Biochemist: How does the starting design, a 67-residue minibinder, sit on this helix-turn-helix transcriptional regulator from Bacteroidota?

Target: MKTNACSFNKNPHPSPSASLKAIADTIYVIGGKWRLQIIVAVSERPRRFNELQRLLTGISARVLSNELKELELIGFIVRRVDAQTTPVLINYTLADYSFSLHEVVQAMIRWGLSHQELVKHSKP

Starting design: SSAVEKAYERGREFVRELYIQVREVYERYMEQYEEAKKEGDEKRAKRAAEILEYLRSLLNLSAKLLQ

The two are predicted to dock like this:
Amino acid sequence: MKTNACSFNKNPHPSPSASLKAIADTIYVIGGKWRLQIIVAVSERPRRFNELQRLLTGISARVLSNELKELELIGFIVRRVDAQTTPVLINYTLADYSFSLHEVVQAMIRWGLSHQELVKHSKP
Amino acid sequence: SSAVEKAYERGREFVRELYIQVREVYERYMEQYEEAKKEGDEKRAKRAAEILEYLRSLLNLSAKLLQ
């Protein structure tokens, strides 16, 4: 019995190791106290550092700076310098592909709501 | 550009939906917190309170962004 020629296409399935790394990167981005909130804030529009600090009540400048560096390093947020302004304007924006993270967050919420209903009816 | 503007329009829609959904999750954890307190289950109450604190932060942020 011959298999379908689609196994020859250019869209290979990710290996188990690559899939685990992708999941770990996602958990890293959304698993902290501040990272999801930062992503939510820059989803609405570009933000300057001081705007983010004001929006994220209770965050220190040191923590915010570290979180932004980490999110930039892994490619979820982009730091943009507008050298045409006086003084120079620095904005943080969501990277283009990172807008798809919204669907992941929505799925997590839907699953969590379903889980709460299940727990209510089967509490040990 | 127009593509960027569309992305941020979707981002604003996301924030509105997040607010609605997180508020529902918050209300359900408040019920769990109250049940745990009524039953004297301090571990369950503490866990619910920690989750409620996080959800309140997310609700407050979402509300600020929608103003």

Structural biologist: Its first helix runs along the target from F99 to K120 and also meets target S43 through P46. Its second rests L61 and L65 against target V40 and L55. All structures and binding effects here are computed predictions, not laboratory measurements.

Biochemist: If we introduce E39→Y in the binder's first helix and L61→Q in its second, should we expect improvement?

Structural biologist: No, expect a steep decline. Binder E39 has no lasting contact, whereas L61 nestles among target Q37, V40, L55 and L56. The variant cannot be placed reliably. Burying a polar amide there may be costly, though this round doesn't separate the replacements.

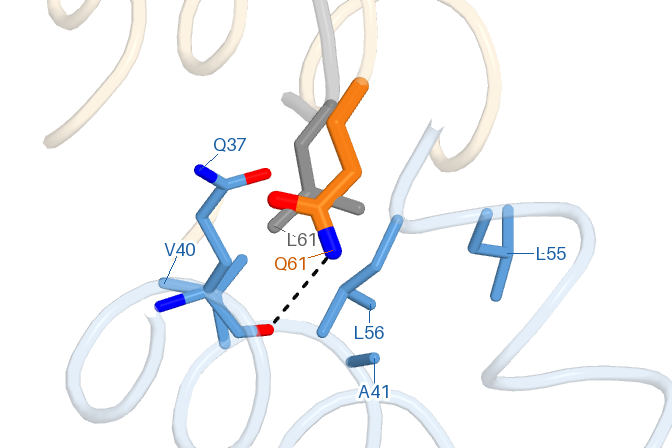
L61→Q, with the old side chain gray, the new one orange, and target Q37, V40, A41, L55 and L56 blue. Throughout, dashed lines are the polar contacts of just the one model drawn; some don't hold up in repeat predictions, and the text doesn't count them.

Biochemist: Is E17→V, in the first helix, predicted to strengthen or weaken binding?

Structural biologist: Neither; predicted binding stays about the same. Both side chains only graze target Q106, and binder R28 loses its packing against target E117 without evident cost. The start remains the working design.

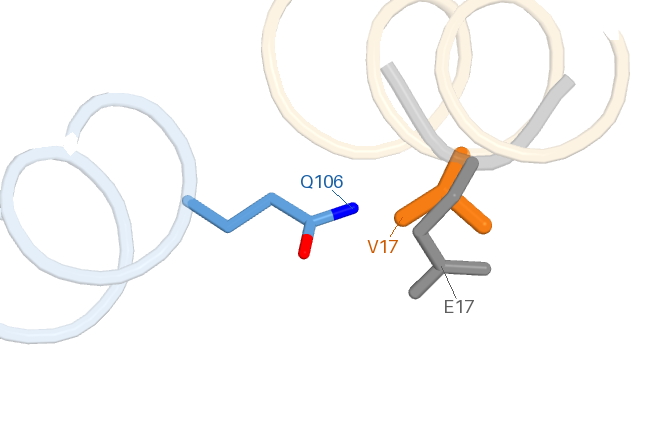
E17→V beside target Q106.

Biochemist: Would L61→M alone beat the working design?

Structural biologist: Probably not; it is predicted to fall far short. Leucine's contacts give way to no dependable binding arrangement. Methionine is also hydrophobic, so the patch around target V40 and L55 may need leucine's compact, branched shape.

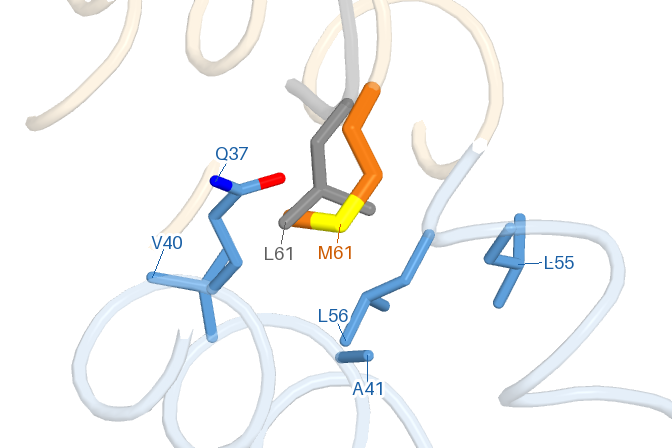
L61→M among target Q37, V40, A41, L55 and L56.

Biochemist: Does a variant with F14→W and V15→I, both in the first helix, retain less affinity?

Structural biologist: No, it is predicted to hold more, and both enter the working design. Tryptophan keeps phenylalanine's contacts with target H102, V105 and Q106, adds V40 and S43, and hydrogen-bonds to H102's backbone. Valine merely brushes target V40 and E44; isoleucine settles against both and S43. Either larger side chain could help by filling space.

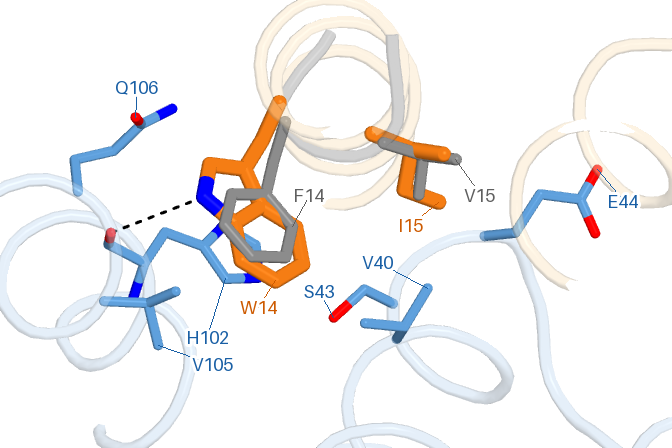
F14→W and V15→I with target V40, S43, E44, H102, V105 and Q106.

Biochemist: Should we expect improvement from L18→I in the first helix with K64→A in the second?

Structural biologist: No, expect a decline. Position 18 trades packing against target V40 for glancing contacts with V105, Q106 and I109. Alanine loses lysine's contact with target L55 and hydrogen bond to T57. Either loss could matter.

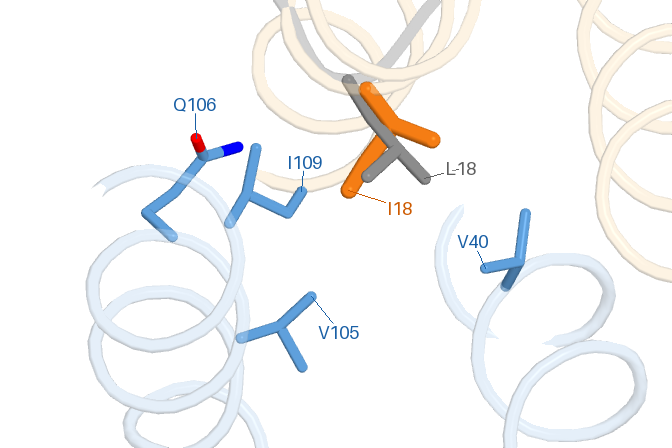
L18→I with target V40, V105, Q106 and I109.

Biochemist: Would E24→R in the first helix with S57→G in the second strengthen or weaken binding?

Structural biologist: They are predicted to strengthen it, and both carry forward. Position 24 still lies against target L113, and 57 still skims target Q37, which explains little. The benefit may be indirect: binder R28 gains a hydrogen bond to target L113's backbone, and binder L58 reaches target L36.

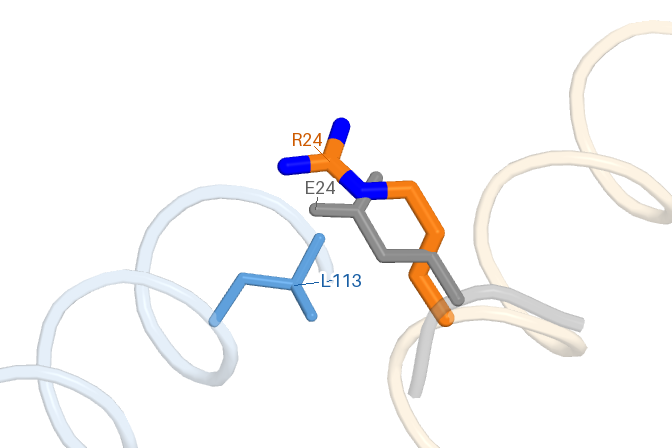
E24→R beside target L113.

Biochemist: Would R44→H with L58→N, both in the second helix, beat the working design?

Structural biologist: Probably not; the prediction is far worse. Histidine removes arginine's like-charge encounter with target K123 and finds no stable partner. Asparagine hardly reaches target L36 and Q37, where leucine sits snugly. Lost hydrophobic contact seems the likelier cause, though it isn't isolated.

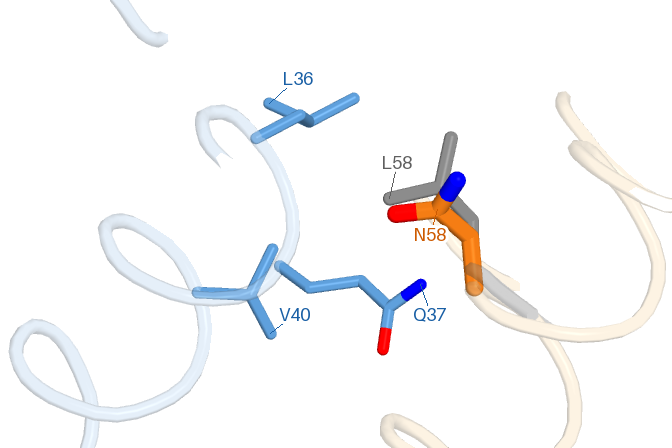
L58→N with target L36, Q37 and V40.

Biochemist: Does Y8→F with E31→A, both in the first helix, retain less affinity?

Structural biologist: Yes, predicted affinity drops. Phenylalanine keeps tyrosine's contacts with target E44, R45 and P46 but loses S43, while alanine gives up the salt bridge to target K120. This round alone cannot apportion the cost.

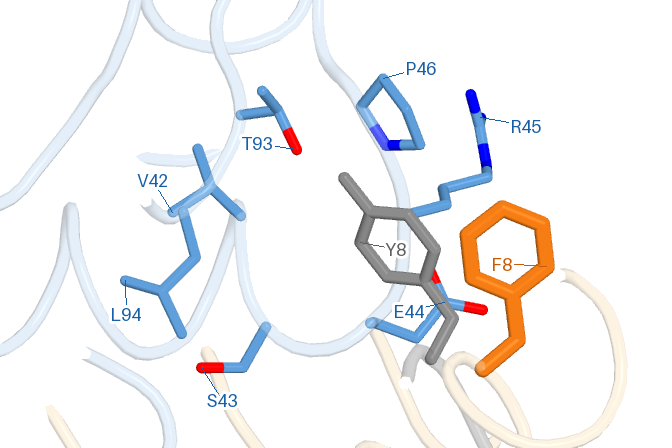
Y8→F with target S43, E44, R45 and P46.

Biochemist: If we introduce A7→K in the first helix, should the binder improve?

Structural biologist: Yes, improvement is expected, and it joins the working design. Lysine preserves alanine's contact with target F99, adding a salt bridge to D96 and a hydrogen bond to L94's backbone. Its reach and positive charge appear to suit this spot. In this design, binder Y8 leaves target E44 and also hydrogen-bonds to target L94's backbone.

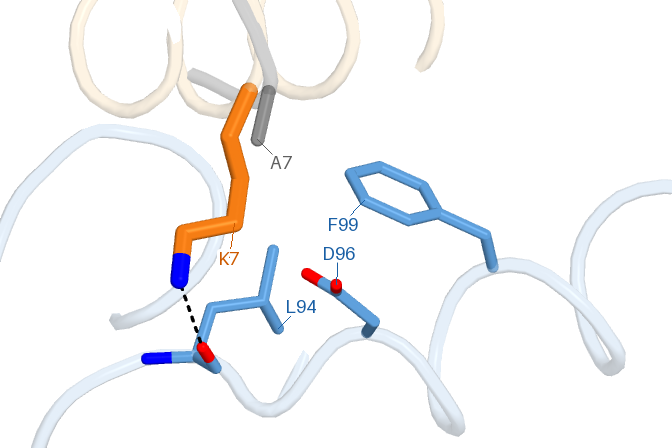
A7→K with target L94, D96 and F99.

Biochemist: Is Y8→R predicted to strengthen or weaken binding?

Structural biologist: It is predicted to weaken it. Tyrosine touches target S43, R45, P46 and L94; arginine keeps only R45, itself positive. Binder positions 7 and 8 both lose their hydrogen bonds to target L94, suggesting tyrosine helps seat this end of the helix.

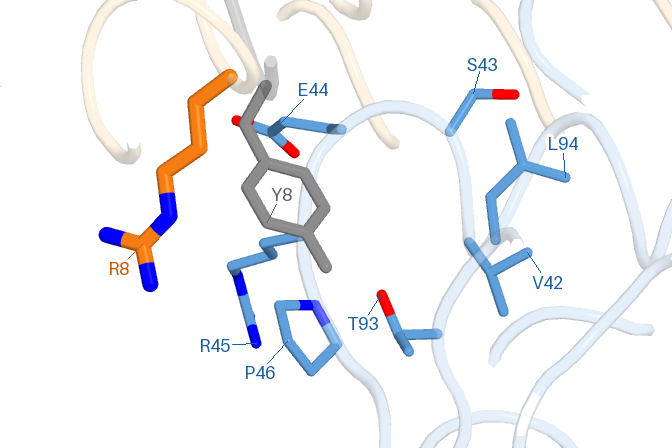
Y8→R with target S43, R45, P46 and L94.

Biochemist: If built, would W14→F with Q21→E, in the first helix, outdo the working design?

Structural biologist: Probably not; it is expected to fall short. Phenylalanine meets target H102, V105 and Q106 but loses tryptophan's reach to L36, V40 and S43. Position 21 touches target I109 either way. The smaller ring is a plausible cause, but the new charge could contribute.

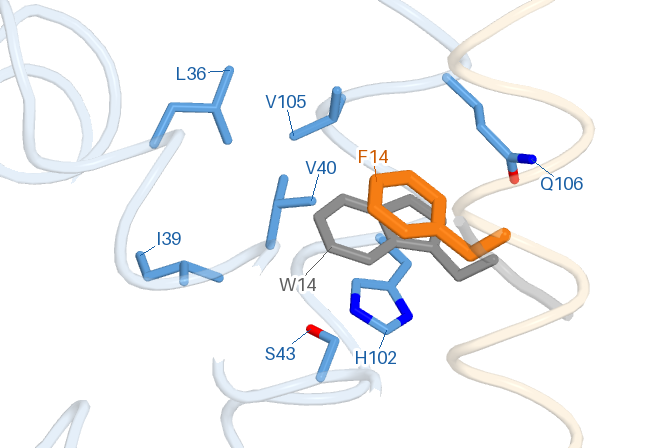
W14→F with target L36, V40, S43, H102, V105 and Q106.

Biochemist: Does Y8→N with I15→N retain less affinity?

Structural biologist: Yes, far less in the prediction. Position 8 exchanges all of tyrosine's contacts for target E44. Position 15 swaps packing against target V40, S43 and E44 for a hydrogen bond to S43. Small polar side chains apparently cannot replace that buried surface.

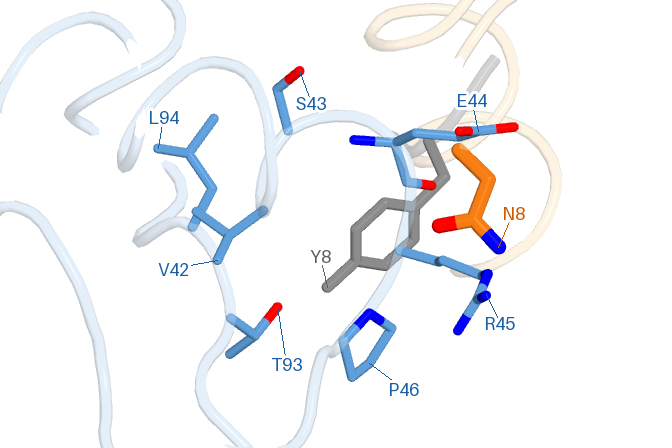
Y8→N with target S43, E44, R45, P46 and L94.

Biochemist: Should E31→A with E35→A, in the first helix, improve the binder?

Structural biologist: No, expect no meaningful change, so the working design stands. Position 35 has no persistent contact before or after. Position 31 loses its salt bridge to target K120, which therefore looks dispensable, perhaps because water competes for such charges.

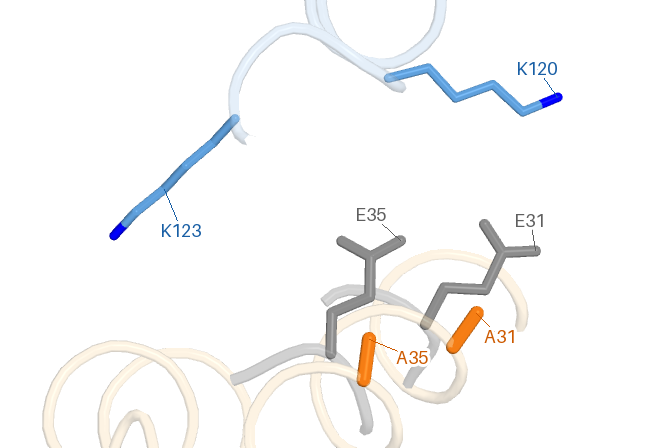
E31→A and E35→A with target K120 and K123.

Biochemist: Would E31→A with the second-helix replacement S62→Y strengthen or weaken binding?

Structural biologist: They are predicted to weaken it. Tyrosine presses against target V40, which serine only brushes, but binder Y54, L58 and L61 lose contact with target K33, L36 and V40, respectively. The bridge to target K120 goes too, but that loss is tolerated in the previous round, so I suspect tyrosine's bulk.

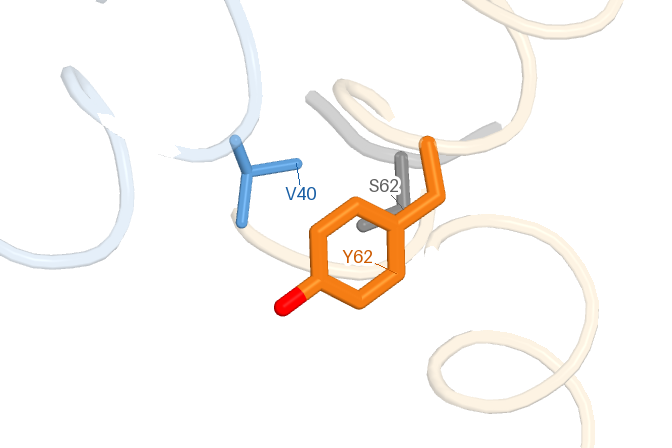
S62→Y beside target V40.

Biochemist: Would R28→S, in the first helix, beat the working design?

Structural biologist: Probably not; they are predicted to be even, and arginine stays. Serine touches target Q116, giving up contact with L113 and the salt bridge to E117. That charge pair also seems to add little.

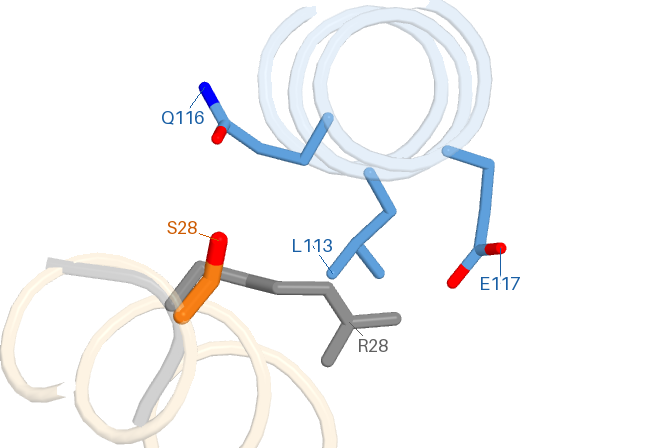
R28→S with target L113, Q116 and E117.

Biochemist: Does Y8→N with L65→W, near the second helix's end, retain less affinity?

Structural biologist: Yes, much less is predicted. Binder Y8 normally lies against the target loop at R45 and P46, and binder L65 against target V40, E44 and L55. The variant has no trustworthy placement, so contacts cannot distinguish a lost ring from possible crowding.

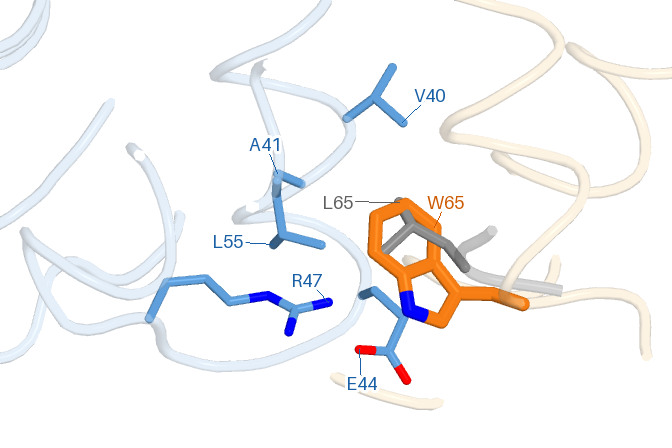
L65→W with target V40, A41, E44, R47 and L55.

Biochemist: If we introduce W14→Y and L61→M, should we expect improvement?

Structural biologist: No, expect a large decline. Tyrosine meets target H102 and Q106, losing L36, V40, S43 and V105. Methionine keeps target A41 and L55 and gains L56, but leaves Q37 and V40. Methionine alone is very damaging in an earlier design, so tyrosine's share is uncertain.

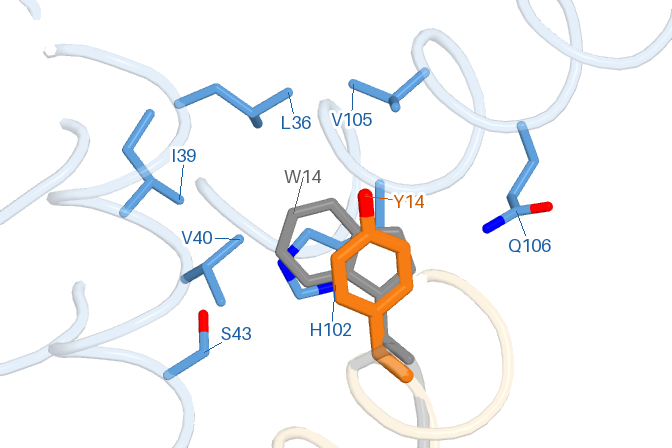
W14→Y with target L36, V40, S43, H102, V105 and Q106.

Biochemist: Is Y8→F alone predicted to strengthen or weaken binding?

Structural biologist: It is predicted to weaken it. Phenylalanine keeps target S43, R45 and P46 and adds E44, but loses L94 and its backbone hydrogen bond. The side chains differ only by a hydroxyl, suggesting that group matters.

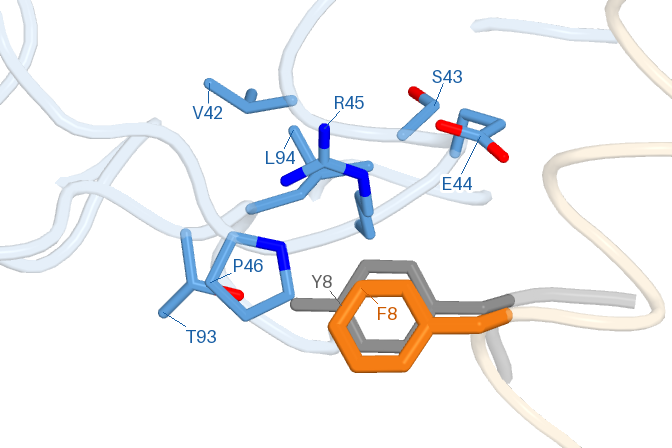
Y8→F with target S43, E44, R45, P46 and L94.

Biochemist: Which design comes out best overall?

Structural biologist: The one carrying A7→K, F14→W, V15→I, E24→R and S57→G. It is predicted to bind far better than the start, with a confidently modelled interface.

Final design: SSAVEKKYERGREWIRELYIQVRRVYERYMEQYEEAKKEGDEKRAKRAAEILEYLRGLLNLSAKLLQ

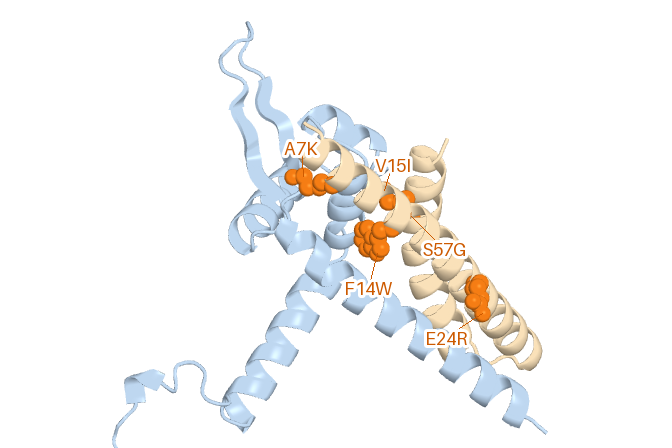
The final complex, with the target pale blue, the binder pale orange and side chains differing from the start as orange spheres.

Biochemist: What does this target want from a binder?

Structural biologist: The predictions favor close hydrophobic packing around target L36, V40 and L55: binder tryptophan at 14 with isoleucine at 15, and leucines at 58, 61 and 65, with the clearest evidence for 61. Alongside, they favor lysine at 7 reaching target D96, and tyrosine at 8 offering both a ring and a hydrogen bond to target L94. Binder R24 and G57 are favored as a pair, for less obvious reasons, while the salt bridges from binder 28 and 31 each seem optional.

They disfavor methionine at binder 61 and phenylalanine or arginine at 8. Judging from paired replacements, they also argue against polar amides at 8, 15, 58 or 61, smaller rings at 14, bulky aromatics at 62 or 65, and combining isoleucine at 18 with alanine at 64.